Designing a minibinder against a DUF1496 domain-containing protein

The starting design is an 85-residue helical minibinder that lays its third and fourth helices across strands and loops of its target, a DUF1496 domain-containing protein from Gammaproteobacteria. All structures and binding effects here are computed, and none has been measured.

Target sequence: MLKTKVLALAASCMVSTLSLNQIASANDRVAQVDVAQMAAAERSFYYPQRMNQYGRTDYIFIDATNGTQFCKEEGYNNSVGGSILCGEDESSYITFDWYQQQWVSKSTGSKNQCYPLYRTITCR

Starting binder: GLKPLTEEEIEEFIREAKERGESVAEIAERIAELMRERGYSEKAVENILEALRLMADYFGGRPDYDFIKVFLIDAISNAPNREEQ

Predicted complex (target, then binder):
Amino acid sequence: MLKTKVLALAASCMVSTLSLNQIASANDRVAQVDVAQMAAAERSFYYPQRMNQYGRTDYIFIDATNGTQFCKEEGYNNSVGGSILCGEDESSYITFDWYQQQWVSKSTGSKNQCYPLYRTITCR
Amino acid sequence: GLKPLTEEEIEEFIREAKERGESVAEIAERIAELMRERGYSEKAVENILEALRLMADYFGGRPDYDFIKVFLIDAISNAPNREEQ
Repeated sequence: MLKTKVLALAASCMVSTLSLNQIASANDRVAQVDVAQMAAAERSFYYPQRMNQYGRTDYIFIDATNGTQFCKEEGYNNSVGGSILCGEDESSYITFDWYQQQWVSKSTGSKNQCYPLYRTITCR
Repeated sequence: GLKPLTEEEIEEFIREAKERGESVAEIAERIAELMRERGYSEKAVENILEALRLMADYFGGRPDYDFIKVFLIDAISNAPNREEQ
């Protein structure tokens, strides 16, 4: 099919910031570009934290609601993955309170307990 | 209506899972069913299941039932139980 479908549009390529016109001269034009475009739409954030209304910064509790809210605040559409941090030494963690519409810290209660926190959040 | 799961019910749910030696996948299946029965939205269920999938990868083997318990208690109590505003 015409390249272009490829590229021009390229496939995948419009567009906004996803243009791929710099690759043209070579032989690996199409599949490589499509993969790069998909990869460029994702970003992983390492050891993500948020600040509550009192200025306290904590690691984020591992909940897809929190991951989604974090990603939207960072300019992405959604959370698409992540990894876990075992929060053994944390006296508190942070979660997005849906009803208050803000990040709120919660006490861990027990410091001997591994609290489920995000080591990474991957946004798309 | 929604009949919210209490902390005590979640503690018993996990106690049962531990006694049965349930995998994270089995826990996910049972908690999703329970949440739907109690009237939680599909979005709330999906959010729980996504986190449990990350935990399955994290454990690599045997579940840490206390870890899952801590997660479920907080995540379910904060789940968006209403229609999206």

On binder helix 3, L54, M55 and Y58 gather around target I84, while N47 and E50 meet target A64 and T65. On helix 4, F67, V70 and F71 cover target F61, I62, I84 and the Q113 to P116 stretch, and D74 makes polar contacts with target Y93 and K106. Each candidate substitutes binder residues in the incumbent, the best design so far, and is compared with it.

Candidate 1. Y58I replaces a tyrosine that rests against target I84. Predicted binding is sharply reduced, and no reliable binding pose emerges. The shorter, branched side chain may fail to cover I84 as the ring does in this starting arrangement.

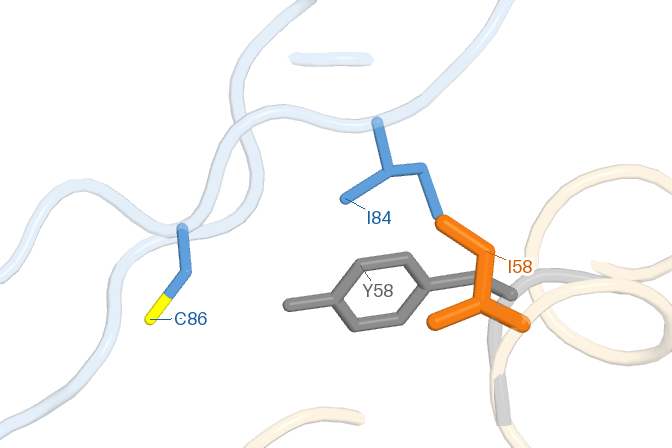
Y58I, overlaid on the earlier pose near target I84 and C86, with the old side chain gray, the new one orange and target residues blue. In every panel, a dashed line is a polar contact in that particular model; the description keeps to bonds found in a majority of the models.

Candidate 2. A51Y+Y58W+D74A changes an alanine grazing target I62, the tyrosine on target I84, and the aspartate that touches target F61, hydrogen-bonds to Y93 and pairs with K106. The design comes out far behind in the prediction, with its placement uncertain. Crowding from two larger rings and loss of the aspartate's bonds are both possible causes.

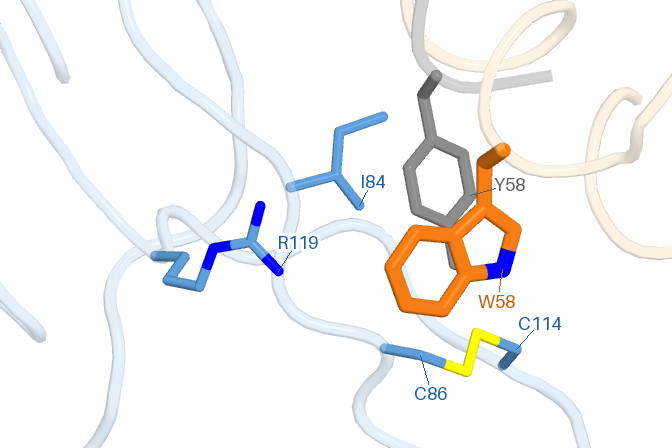
Y58W near target I84, C86, C114 and R119.

Candidate 3. E50L+M55R+D74W alters the residues lying against target A64, I84 and the F61/Y93/K106 group, respectively. Predicted affinity is much lower, and the model finds no dependable pose. A charge beside nonpolar I84 could be costly, as could a bulky indole replacing the salt bridge, but the effects cannot be separated.

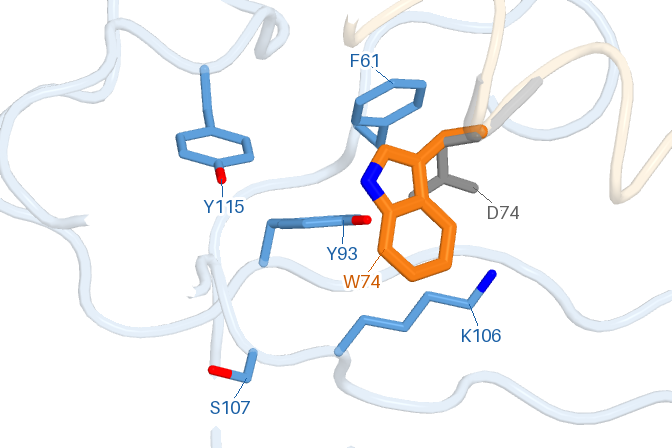
D74W, overlaid on the earlier pose, with target F61, Y93, K106, S107 and Y115.

Candidate 4. Y58M exchanges the ring on target I84 for a flexible, nonpolar chain. By the model, this binder is far less likely to bind, and it has no settled position. Taken with Y58I, this suggests that hydrophobicity alone cannot replace the tyrosine in the starting design.

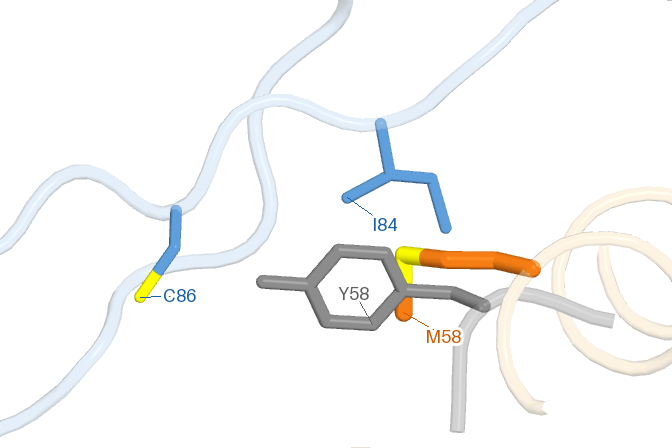
Y58M beside target I84 and C86.

Candidate 5. L54H changes a leucine nestled among target I62, G82 and I84. The substitution is predicted to destabilize the complex severely, leaving no trustworthy pose. Histidine's polar ring probably suits this greasy patch poorly, since burying its nitrogens without partners is costly.

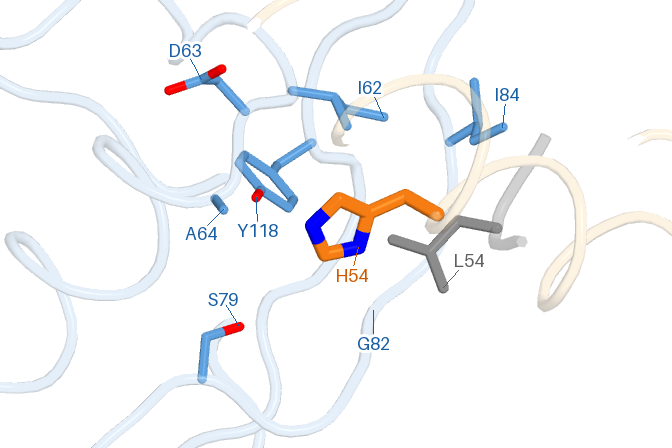
L54H among target residues including I62, G82, I84 and Y118.

Candidate 6. F67K+V70N+D74I replaces the phenylalanine on target I84, C114 and P116, the valine on target Q113, Y115 and P116, and the aspartate bonded to target Y93 and K106. Predicted binding is greatly reduced, and the docking is unresolved. Two nonpolar contacts turn polar and a polar one turns nonpolar, so any of the three could be mismatched.

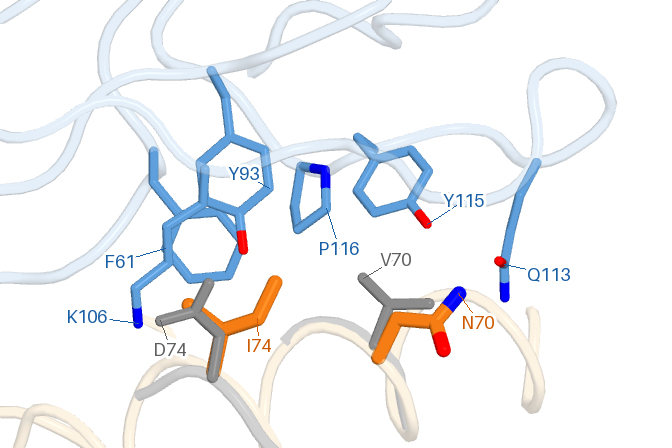
D74I and V70N, overlaid on the earlier pose, near target F61, Y93, K106, Y115 and P116.

Candidate 7. F67S+P80G+R82L changes the same phenylalanine, along with two residues that only brush target Y99. This candidate falls far behind in the prediction and has no convincing pose. Serine may offer too little nonpolar surface, or glycine may loosen the helix, but neither is tested alone.

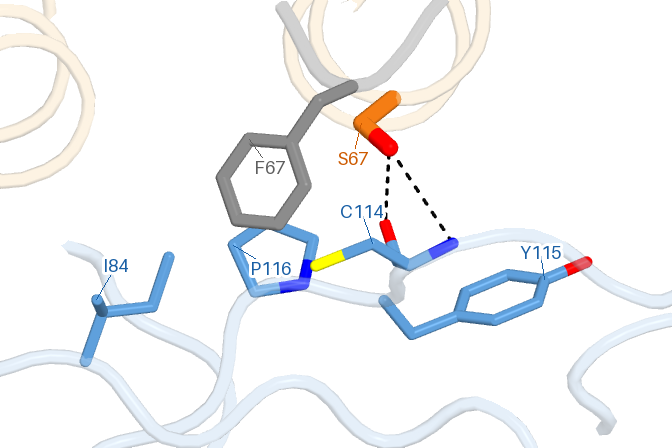
F67S near target I84, C114, Y115 and P116.

Candidate 8. A51T adds a methyl and a hydroxyl to the alanine that grazes target I62. Predicted affinity is higher, and this becomes the incumbent. T51 sits against I62 and hydrogen-bonds to the backbone of target A64, so its compact, partly polar side chain seems to suit both neighbors. Elsewhere, binder V70 reaches target F61, and binder N78 and A79 form hydrogen bonds to target W98 and Y99, while binder F71 eases off I62.

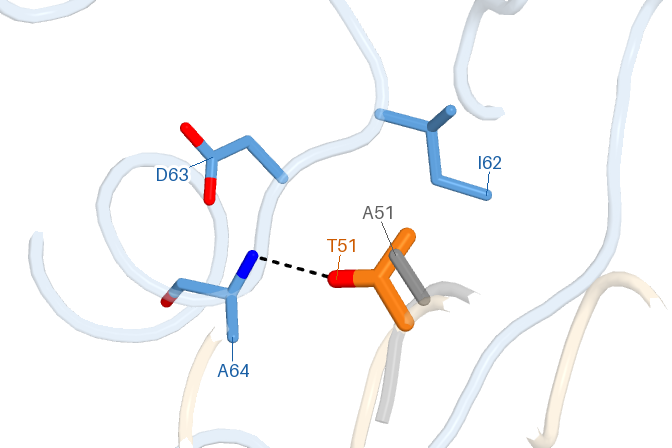
A51T with target I62, D63 and A64.

Candidate 9. Y58F+F67N+D74L removes the hydroxyl from the ring on target I84, replaces the phenylalanine on target I84, C114 and P116, and swaps out the aspartate bonded to target Y93 and K106. Even with T51 present, the design is much less likely to bind, by the model, and cannot be placed reliably. Leucine cannot hydrogen-bond to Y93, which may matter, though the other substitutions could equally be responsible.

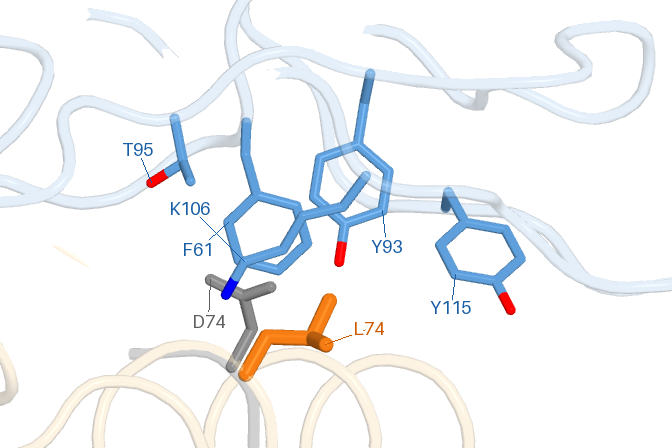
D74L, overlaid on the earlier pose, with target F61, Y93, T95, K106 and Y115.

Candidate 10. Y58I+F71Y+D74H changes the tyrosine on target I84, a phenylalanine now only skimming target F61, I62, D63 and P116, and the aspartate at target F61, Y93 and K106. Predicted binding is improved, and all three are carried forward. The pose shifts. I58 touches I84, while Y71 settles against F61 and P116 and hydrogen-bonds to D63. H74 gives up the salt bridge, but keeps a hydrogen bond to Y93 and lies among target F61, Y93 and Y115. Binder E7 also pairs with target K111, and binder N47 bonds to D63. Rings with polar groups plausibly suit this aromatic surface, although no single substitution can be credited. Y58I fared badly alone in the starting design, so its effect appears to depend on its surroundings.

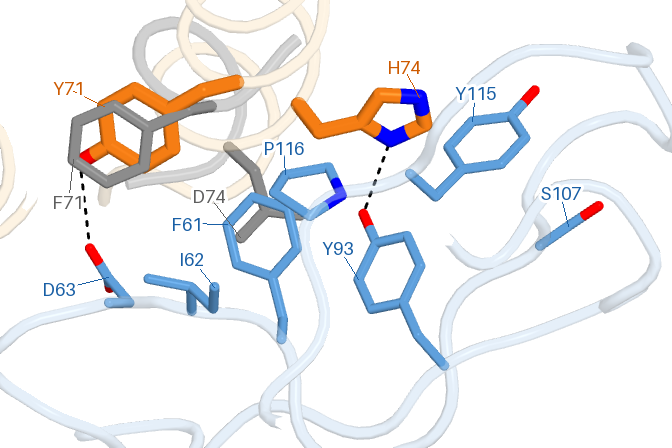
D74H and F71Y with target residues including F61, D63, Y93, Y115 and P116.

Candidate 11. H74Y enlarges the ring that sits among target F61, Y93 and Y115 and hydrogen-bonds to Y93. The prediction puts it behind the incumbent. Y74 retains all three neighbors, but its hydrogen bonds go to target Y115 and the T108 backbone. The longer side chain may overshoot Y93, and the new bonds apparently do not compensate.

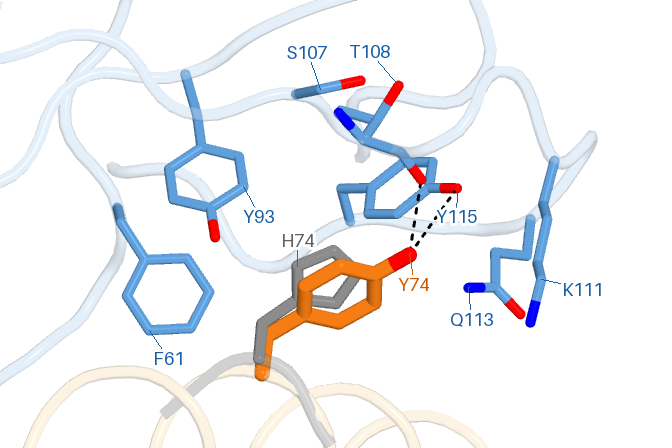
H74Y near target F61, Y93, T108 and Y115.

Candidate 12. Y71N shrinks the residue that lies on target F61 and P116 and bonds to target D63. Predicted affinity is lower. N71 still touches F61 and P116, but bonds to the target I62 backbone instead, and binder T51 also loses a hydrogen bond to D63. Binder L54 gains target Y118, and binder I58 gains target G82 and S83. Asparagine is probably too short to cover the nonpolar surface and reach D63 as well.

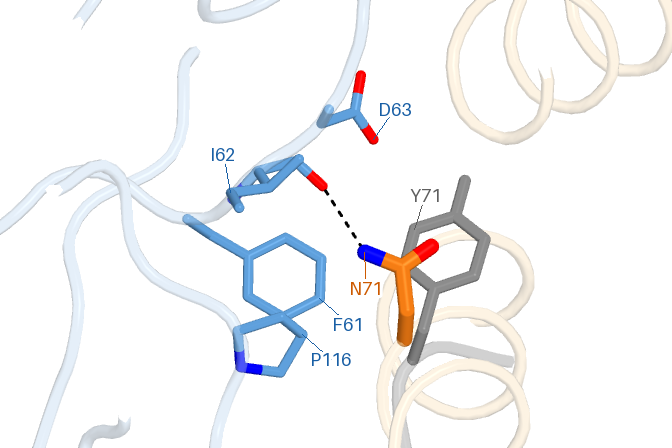
Y71N with target F61, I62, D63 and P116.

Candidate 13. F67P puts proline in place of the phenylalanine on target I84, C114 and P116. It is predicted to stabilize the complex and joins the incumbent. P67 touches only C114, and binder Y71 leaves P116. Binder L54 and I58 make the same gains as with Y71N, so the contacts do not readily explain the result. Proline may stiffen the backbone or let the helices seat better while remaining nonpolar, unlike the lysine, serine and asparagine tried here in combinations.

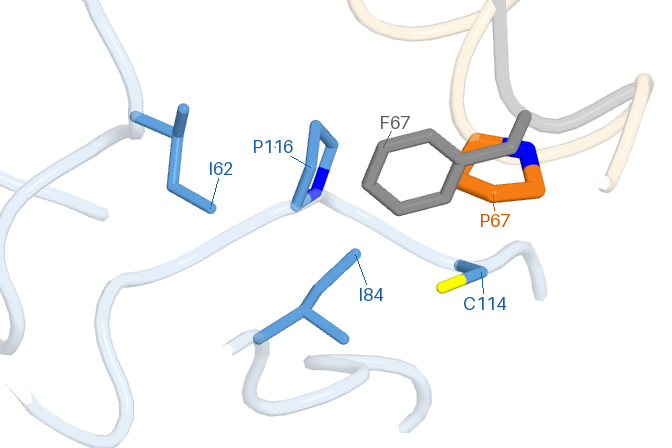
F67P near target I62, I84, C114 and P116.

Candidate 14. R82F replaces an arginine that now forms a salt bridge with target D63. Predicted binding is essentially unchanged, and the incumbent stays. F82 rests on target W98, and binder M55 picks up target P116. The new packing may offset the lost charge pair, or neither may count for much.

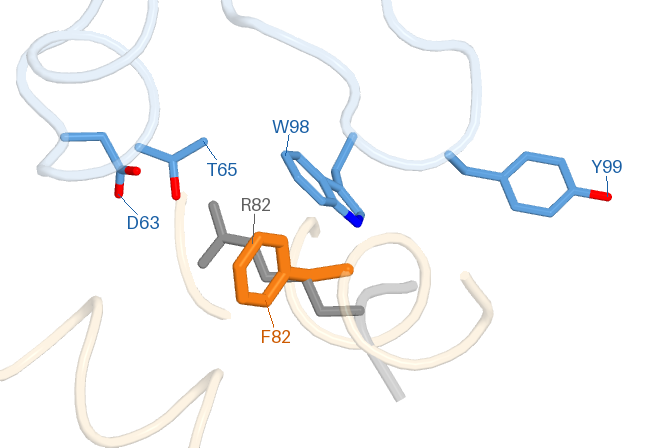
R82F with target D63, T65, W98 and Y99.

Candidate 15. R82K keeps the positive charge of the arginine paired with target D63, on a shorter side chain. It comes out about level in the prediction, so R82 is retained. K82 loses the salt bridge, and its backbone hydrogen-bonds to target Y99. Both substitutions at this position suggest that the bridge is dispensable.

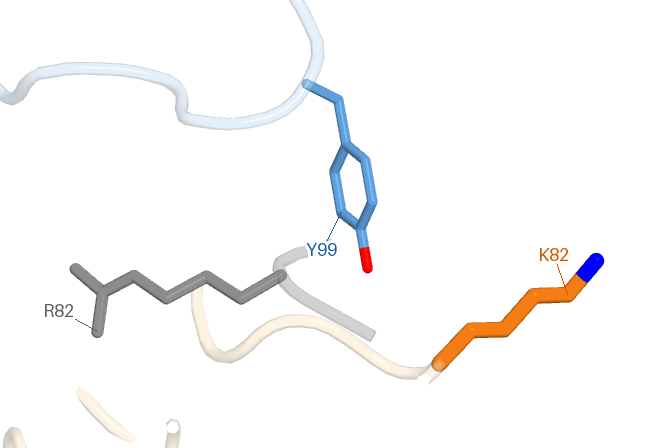
R82K near target Y99, with the old binder overlaid on the new pose.

Candidate 16. T51Q lengthens the residue that sits against target I62 and D63 and bonds to the A64 backbone. Predicted binding is drastically reduced, and no reliable pose remains. The site probably has room only for a small side chain, which would also fit the outcome of the combination containing A51Y.

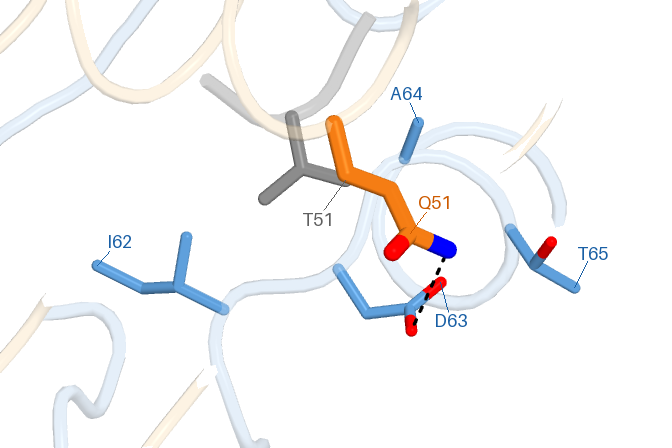
T51Q with target I62, D63, A64 and T65.

The best design carries A51T+Y58I+F67P+F71Y+D74H. Its predicted affinity is far higher than that of the starting design, and its interface is modelled with confidence.

Final binder: GLKPLTEEEIEEFIREAKERGESVAEIAERIAELMRERGYSEKAVENILETLRLMADIFGGRPDYDPIKVYLIHAISNAPNREEQ

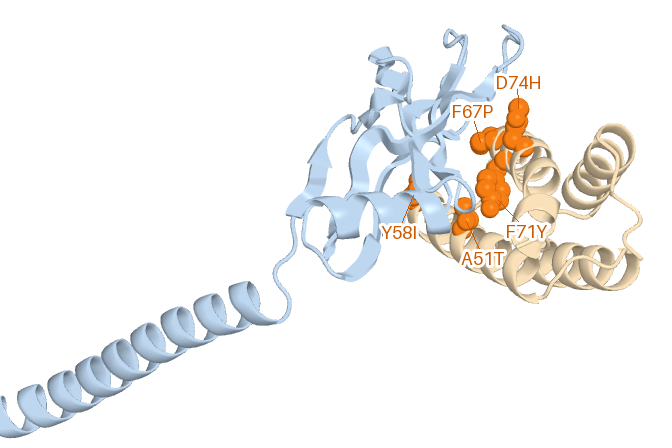
The final complex, with the target pale blue, the binder pale orange and side chains that differ from the start as orange spheres.

The predictions favor compact nonpolar side chains against this target, combined with well-placed hydrogen bonds around its I62 to T65 stretch and Y93. On binder helix 3, they favor a small hydroxyl-bearing residue at 51 to reach the target A64 backbone, and leucine at 54, which ends up against target G81 and Y118. Position 58 covers target G82 to I84, with isoleucine accepted only alongside other changes. On helix 4, they favor proline at 67 against target C114, tyrosine at 71 spanning target F61 and D63, and histidine at 74 bonded to target Y93. Binder N47 and V70 also carry contacts, though neither is varied alone, and position 82 is tolerant. The predictions argue against a long side chain at 51, histidine at 54, shortening 71 to asparagine, enlarging 74 to tyrosine, and replacing the starting tyrosine at 58 with an aliphatic residue on its own.